A helical minibinder against a Regulator of Vps4 activity in the MVB pathway protein

The binder covers a mostly helical surface where aliphatic and aromatic side chains lie among glutamates and a few basic residues. This surface belongs to the Regulator of Vps4 activity in the MVB pathway protein from Lamiales, and the sequence used may be a single domain of it. The binder has 63 residues and makes most of its contacts through its third helix. All structures here are predicted, and every statement about binding is inferred from them without any measurement.

Target sequence: MLASLAISRIAIIKNLHTVKCSQAESDVIQLLKLGHQNQAIVRVEQVIKEQNILDAYVLIENYCYLLVERAEMVKNSRECPAELKETVSTLIFAASRCADFPELQEIRVLFTSKFGKEFAKSSVELENNCTVYPKMIQRFSTQQPSLESRQNLLKQIAKHNGITLQLDHDEVFDISNTVKQKDEQLHMHTSNE

Starting binder: MTREEIKEEFREAMEALRDRYAPGASDEDVEEFVDKMADAVESGSPFARLRVIIYMLLFILLN

Folding the sequences together gives this model.
């Protein structure tokens, strides 16, 4: 149909989402190489938050692809089609959280005009009966990531970079106290493991 | 790739989109969006691909 030809032209665009090492991840790697594991566990929270935003952009991209494939349905409908309610409401929600994304704001303005201010308001404010995809809400959440999530990511980063973490005597499960008071490097890195 | 080579690739795609979804759009309308797509590619932004897709969608919806 439409999408194959138009989408294949995008192949001349570099796949930039996968080639950029995030600055926050680089900071974590540097802290780990210096043996600053307590500082690394604090900094890895930023990596998780950045990854959530990148995952949100992947979702936005997939929803936009769907809308291109369903363009006739969108153009010909006065009310938002039931099949596309999740897609449209989720894009409106994401736009309301991405102030620095003017193209997405234009999409939000068009959908608000086309499908009505009440539908758009329910999507932005997450009213009862909204159809916003819950995982998109999670990706834009401001809640602190759990210690388990931070430790798991730190372990992955260390393993990928050939860094040995020293966990045999850490108070790993008392995170609120450990994270709040980080004065000095407390670990001696065991080399050559 | 030169900018004009980039634009020629996108022009073919946008003309196909016009024929299917926006037959009233002019050649100038198509060229405007092709320029925006070329700008996005030339920026080197990690979001260039997403911006191109959004421009295609905007073209369809505005016309």
């Amino acid at each position: 149909m439409l999408a194959s030809l138009a989408i294949s032209r995008i192949a001349i665009i570099k796949n930039l989402h996968t080639v950029k090492c995030s600055q926050a991840e680089s900071d974590v790697i540097q802290l780990l190489k210096l043996g600053h594991q307590n500082q690394a566990i604090v900094r890895v929270e930023q990596v998780i938050k950045e990854q959530n935003i990148l995952d949100a952009y992947v979702l936005i991209e997939n929803y936009c692809y769907l809308l291109v494939e369903r363009a006739e349905m969108v153009k010909n409908s006065r009310e938002c089609p039931a099949e596309l309610k999740e897609t449209v409401s989720t894009l409106i929600f994401a736009a309301s959280r991405c102030a620095d994304f003017p193209e997405l704001q234009e999409i939000r303005v068009l959908f608000t005009s086309k499908f009505g201010k009440e539908f758009a308001k329910s999507s932005v404010e997450l009213e009862n009966n909204c159809t916003v995809y819950p995982k998109m809400i999670q990706r834009f959440s401001t809640q602190q990531p759990s210690l388990e999530s931070r430790q798991n990511l730190l372990k992955q980063i260390a393993k990928h970079n050939g860094i040995t973490l020293q966990l045999d005597h850490d108070e790993v499960f008392d995170i609120s106290n450990t994270v709040k008071q980080k004065d000095e490097q407390l670990h001696m890195h065991t080399s050559n493991e | 790739m030169t900018r004009e080579e980039i634009k020629e690739e996108f022009r073919e795609a946008m003309e196909a989109l016009r024929d299917r979804y926006a037959p009233g759009a002019s050649d100038e309308d198509v060229e405007e969006f092709v320029d925006k797509m070329a700008d996005a590619v030339e920026s080197g932004s990690p979001f260039a691909r997403l911006r191109v897709i959004i421009y295609m969608l905007l073209f369809i919806l505005l016309n």

Each step makes one or more substitutions in the running best binder, initially the starting design, and compares the result with it.

The first step puts tyrosine in place of Ile60, which rests against target Ala71 and hydrogen-bonds through its backbone to Lys75. This is predicted to make little difference to binding, and isoleucine stays. The tyrosine keeps those contacts and spreads onto target Leu2 and Glu72, but the binder's first helix loses contact with target Ala6, so gains and losses may cancel.

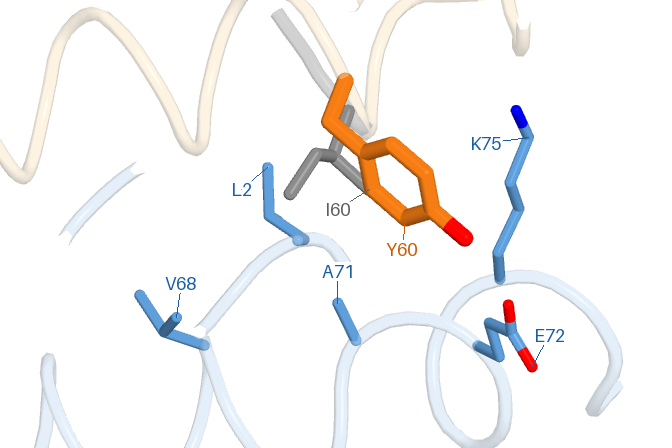
Tyrosine (orange) in place of Ile60 (gray), with target Leu2, Val68, Ala71, Glu72 and Lys75 in blue. Dashes in these pictures mark polar contacts in a single prediction; some don't hold up in repeat predictions, and the text doesn't count them.

Next comes phenylalanine in place of Leu50, which sits among target Ile60, Glu61 and Phe101. Carrying it, the modelled complex appears less stable than the running best, so leucine stays. The ring adds target Tyr57, while binder Glu9, Leu17 and Arg49 lose contacts with the target's N-terminal region. The bulkier side chain may shift how the binder sits.

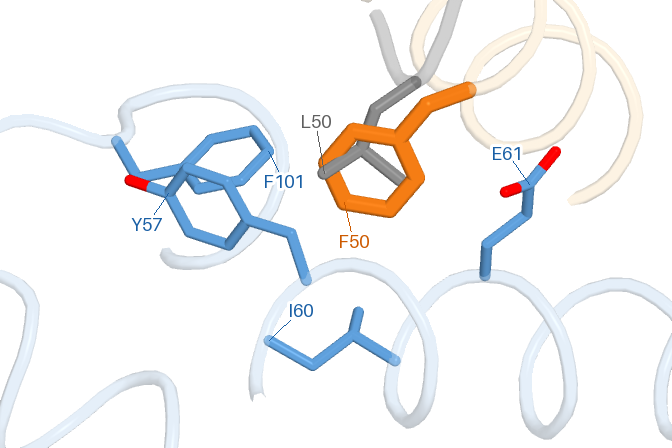
Phenylalanine in place of Leu50, with target Tyr57, Ile60, Glu61 and Phe101.

Near the binder's C-terminus, lysine goes in place of Leu62, whose only partner is target Leu110. The binder with lysine is predicted to outbind the running best and replaces it. Lys62 still lies against Leu110 and forms a salt bridge with target Glu106, and binder Asn63 gains a backbone hydrogen bond to target Lys75. A long side chain with a polar tip seems to suit this edge of the interface.

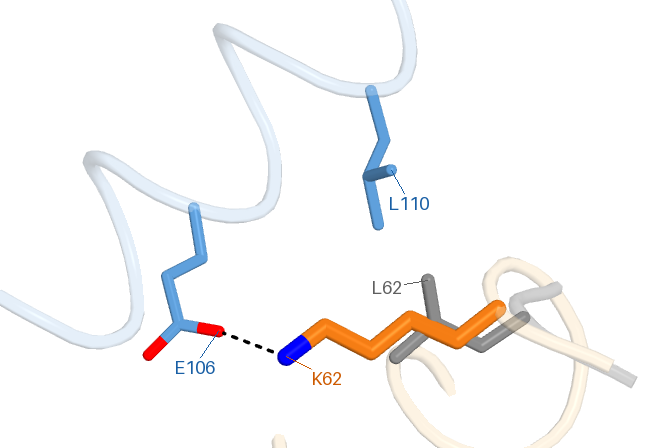
Lysine in place of Leu62, with target Glu106 and Leu110.

The following step combines glutamate in place of Pro46, arginine in place of Leu50 and glutamate in place of Arg51. Pro46, in a loop, has no lasting target contact; Leu50 touches target Tyr57, Ile60, Glu61 and Phe101; and Arg51 pairs with target Glu103. Against the running best, these substitutions are predicted to leave a far poorer binder, and they are dropped. The variant cannot be placed on the target with confidence. A charge in a largely nonpolar site and an acid facing Glu103 are plausible causes, but the effects cannot be separated.

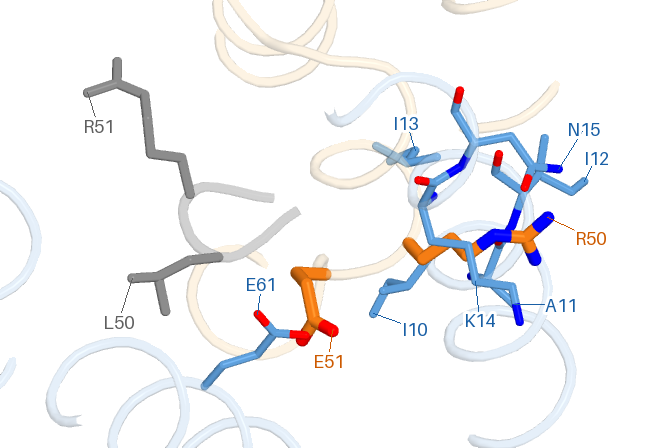
Arginine in place of Leu50 and glutamate in place of Arg51, overlaid on the earlier design's pose, with target Ile10 through Asn15 and Glu61.

Another step brings methionine in place of Arg49, leucine in place of Ile53 and leucine in place of Ile54. Arg49 forms a salt bridge with target Glu61, Ile53 touches target Ile10, Glu61 and Cys64, and Ile54 touches target Phe101, Glu103 and Ile107. Given these substitutions, the model would expect diminished binding, and none is kept. Met49 lies along target Ile10, Ile13 and Lys14, Leu53 adds Tyr65, and Leu54 trades Ile107 for Cys64 and Leu104. Leaving Glu61 without its polar partner may matter, though no substitution is tested alone.

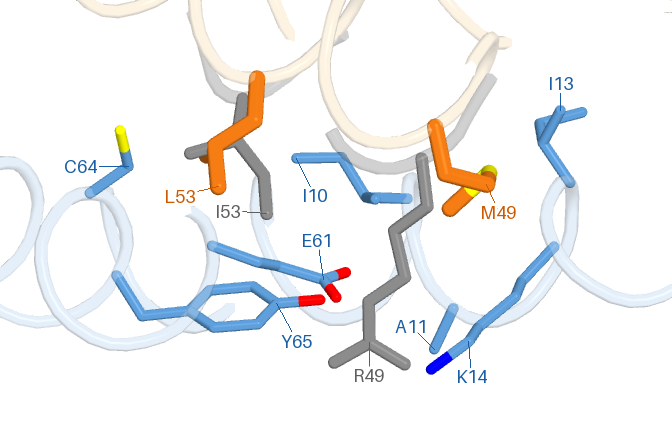
Methionine in place of Arg49 and leucine in place of Ile53, with target Ile10, Ile13, Lys14, Glu61, Cys64 and Tyr65.

Arginine then goes in place of Leu58, which lies against target Glu103, Glu106 and Ile107. This is predicted to impair binding greatly, and leucine stays. The arginine forms a salt bridge with Glu106 and touches target Leu110, but it leaves Ile107, and binder Leu61 loses Leu110. The ion pair apparently cannot repay the lost hydrophobic packing.

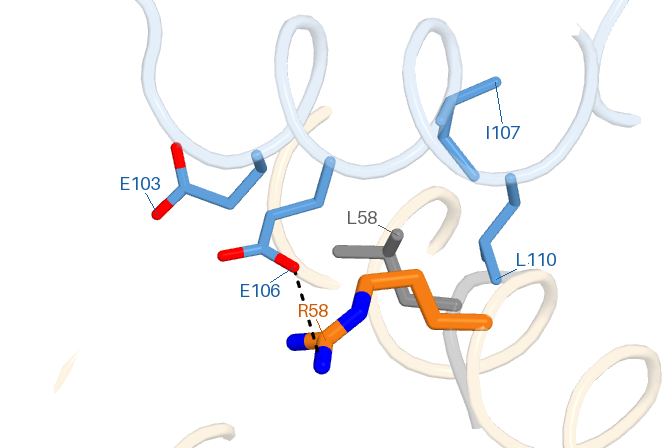
Arginine in place of Leu58, with target Glu103, Glu106, Ile107 and Leu110.

In the first helix, isoleucine goes in place of Glu9, which forms a salt bridge with target Arg9. Carrying it, the predicted complex appears about as stable as the running best, which is retained. The isoleucine touches target Ile13 instead, suggesting that a nonpolar contact can stand in for this salt bridge.

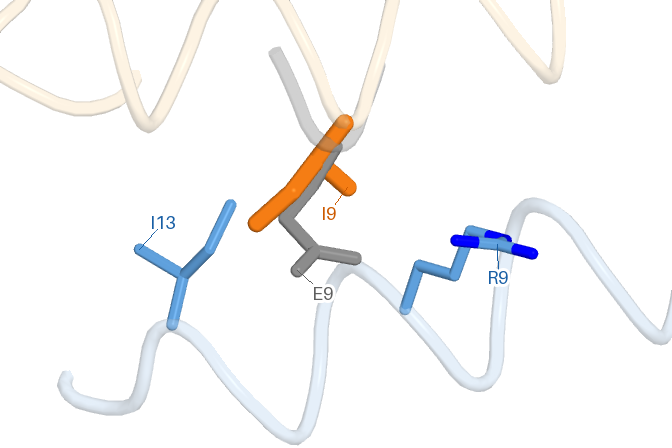
Isoleucine in place of Glu9, with target Arg9 and Ile13.

The next step puts lysine in place of Leu58, again at the site formed by target Glu103, Glu106 and Ile107. The binder with this lysine is expected to underperform the running best by a wide margin and is set aside. Like arginine, it leaves Ile107 and pairs with Glu106, and here binder Lys62 loses its own bridge to that glutamate. Both results suggest that position 58 needs a nonpolar side chain against Ile107.

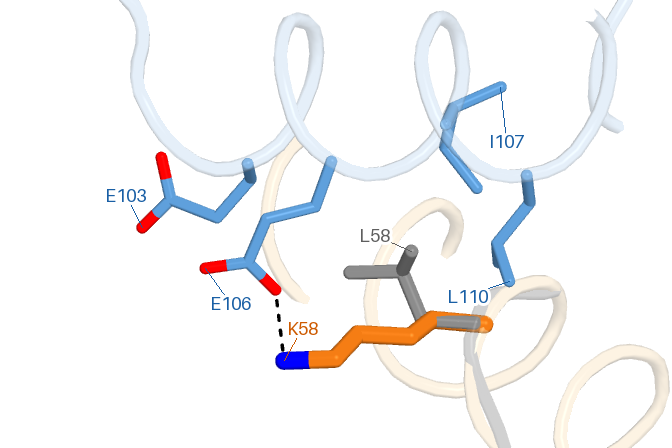
Lysine in place of Leu58, with target Glu103, Glu106, Ile107 and Leu110.

Glutamine follows in place of Lys62, which touches target Leu110 and pairs with Glu106. Against the running best, glutamine is predicted to leave binding essentially unchanged, so lysine stays. The Leu110 contact survives and the salt bridge goes. The earlier gain over leucine may therefore owe more to polarity than to charge.

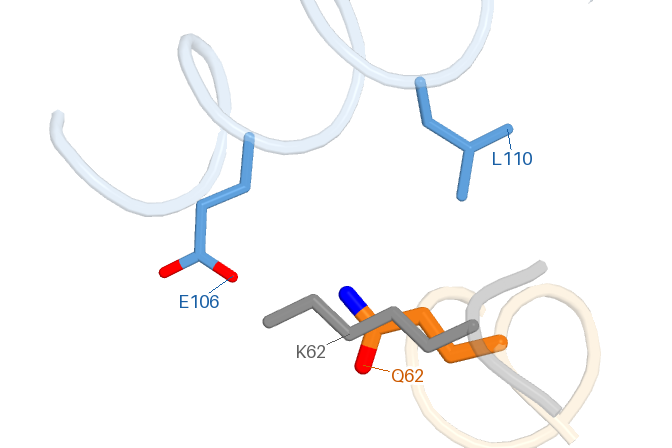
Glutamine in place of Lys62, with target Glu106 and Leu110.

Midway along the third helix, tyrosine goes in place of Ile54, which meets target Phe101, Glu103 and Ile107. Given this substitution, the model would expect sharply diminished binding, and it is dropped. The tyrosine hydrogen-bonds to target Glu106 but gives up Phe101, while binder Tyr55 loses target Glu103 and binder Leu58 loses target Ile107. The rigid ring probably fits this site badly and displaces its neighbors.

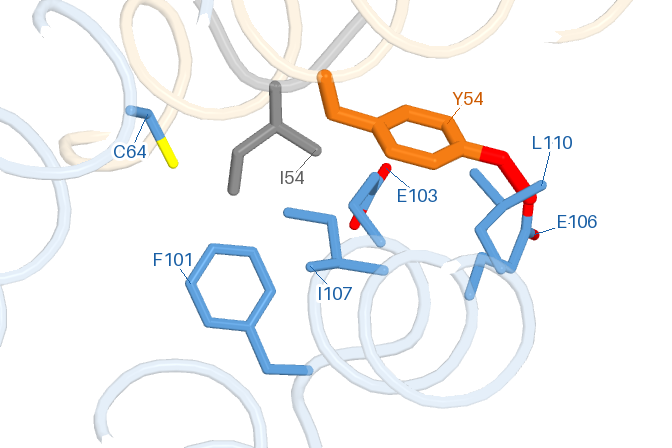
Tyrosine in place of Ile54, with target Cys64, Phe101, Glu103, Glu106, Ile107 and Leu110.

Next door, valine goes in place of Ile53, which touches target Ile10, Glu61 and Cys64. This is predicted to improve binding, and the variant becomes the running best. Val53 rests on target Cys64 and Tyr65, while binder Met1 and Glu9 now reach target Ile10. The shorter side chain may let the helix sit more snugly as the target's N-terminal region repacks.

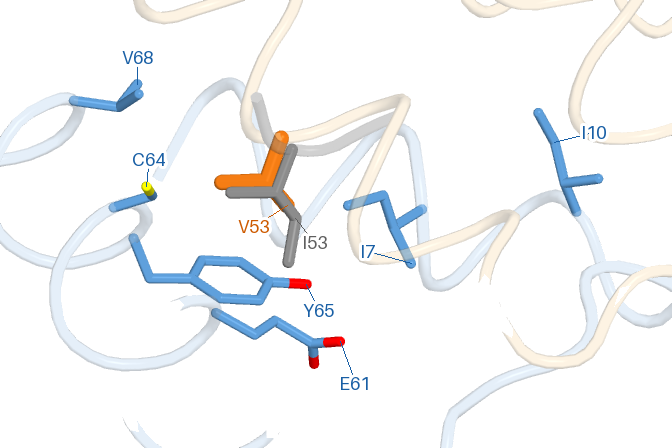
Valine in place of Ile53, with target Ile7, Ile10, Glu61, Cys64, Tyr65 and Val68.

In the loop after the first helix, valine goes in place of Ala22, which only grazes target Lys75. Carrying it, the modelled complex appears about as stable as the running best, and alanine stays. Valine also just brushes Lys75, so the position probably lies too far out to matter.

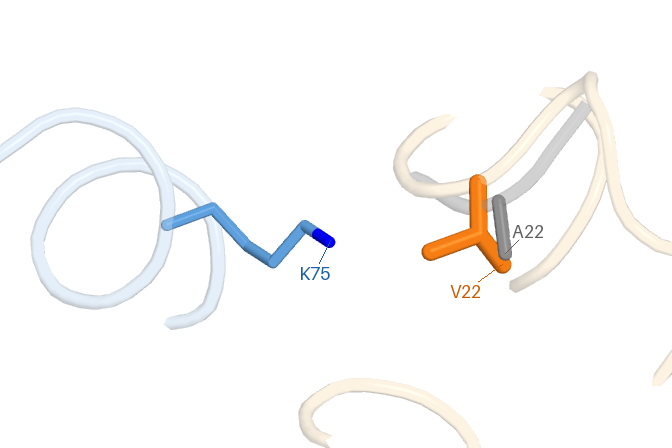
Valine in place of Ala22, with target Lys75.

Threonine then goes in place of Phe10, a first-helix residue lying against target Ile10. The binder with threonine is predicted to underperform the running best and is not kept. Threonine makes no lasting target contact, and binder Met1 and Glu9 also lose target Ile10, although Ala13 picks it up. The large ring seems to hold this hydrophobic cluster together.

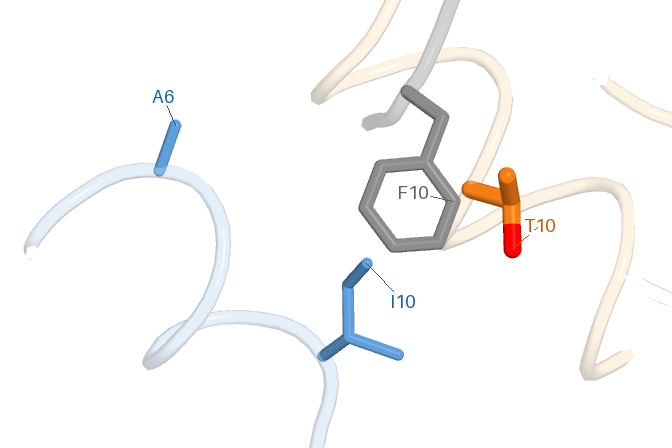
Threonine in place of Phe10, with target Ala6 and Ile10.

In the second helix, leucine goes in place of Val41, which touches target Ile12 and Ile13. Against the running best, leucine is predicted to make a poorer binder, so valine stays. Leu41 meets target Lys14 and Leu16 instead, and binder Met1 loses target Ile10. The longer side chain may push this target loop into a less favorable arrangement.

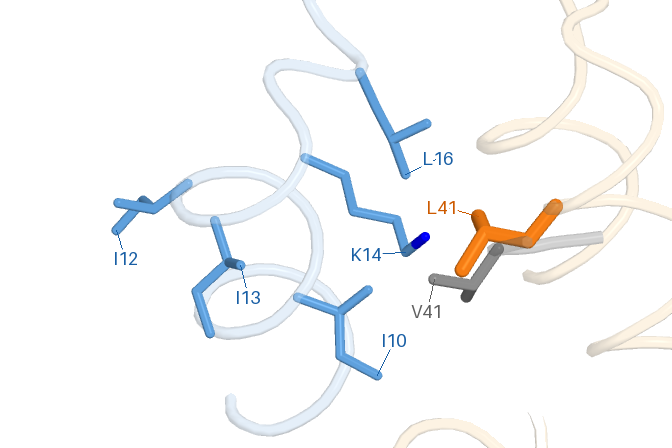
Leucine in place of Val41, with target Ile10, Ile12, Ile13, Lys14 and Leu16.

A further step combines lysine in place of Arg20, glutamine in place of Arg49 and methionine in place of Ile54. Arg20 by now has no stable target contact. Arg49 lies along target Ile7, Ile13 and Asn15, bonds backbone to backbone with Lys14 and pairs with Glu61, while Ile54 touches target Phe101, Glu103 and Ile107. Given these substitutions, the model would expect improved binding, and all are carried forward. Lys20 stays clear of the target, Gln49 exchanges the salt bridge for hydrogen bonds to target Glu61 and Tyr65, and Met54 adds target Leu104. Polar bonding and flexible packing could each help, but neither is isolated.

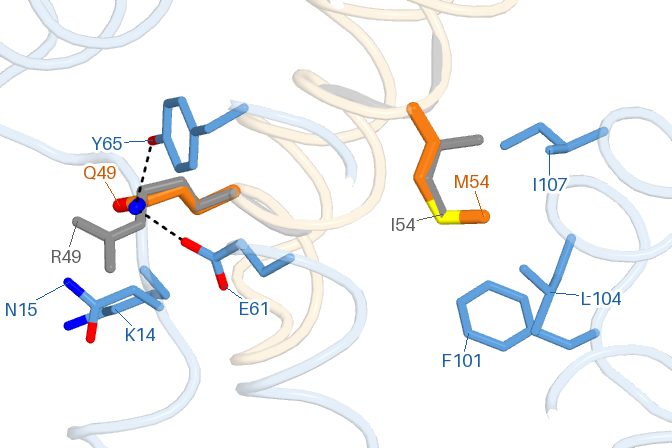
Glutamine in place of Arg49 and methionine in place of Ile54, with target Lys14, Asn15, Glu61, Tyr65, Phe101, Leu104 and Ile107.

This design is the best overall. It differs from the start at Lys20, Gln49, Val53, Met54 and Lys62, and is predicted to bind far better, with a confidently modelled interface.

Final binder: MTREEIKEEFREAMEALRDKYAPGASDEDVEEFVDKMADAVESGSPFAQLRVVMYMLLFILKN

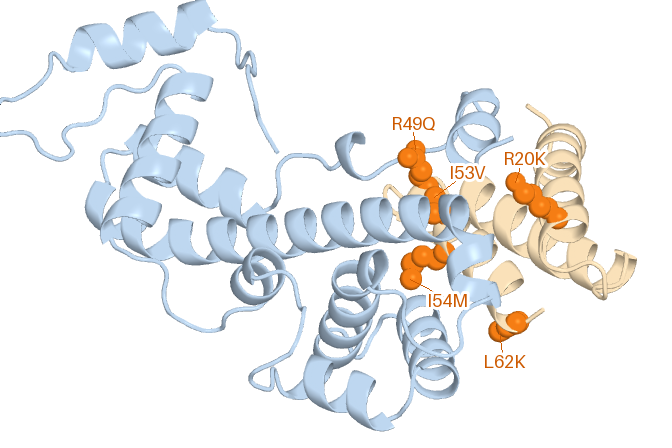
The whole final complex, with the target in pale blue, the binder in pale orange and side chains that differ from the start as orange spheres.

For this target, the predictions favor an interface carried by aliphatic side chains on the binder's third helix. That means leucine at 50 against target Ile60 and Phe101, a small valine at 53 against Cys64 and Tyr65, methionine or isoleucine at 54, and leucine at 58 against Ile107. Binder Leu57 and Leu61 extend this strip but are never varied. Binder Phe10 and Val41 are favored against the isoleucines near the target's N-terminus.

Polar side chains do best around that strip: glutamine or arginine at 49 facing target Glu61, and lysine or glutamine at 62 beside Leu110. Binder Arg51 pairs with target Glu103, though its role is not tested alone, and positions 9, 22 and 60 tolerate the substitutions tried. The predictions argue against aromatic rings at 50 and 54, a small polar residue at 10, extra bulk at 41 and a positive charge at 58, even when it gains a salt bridge.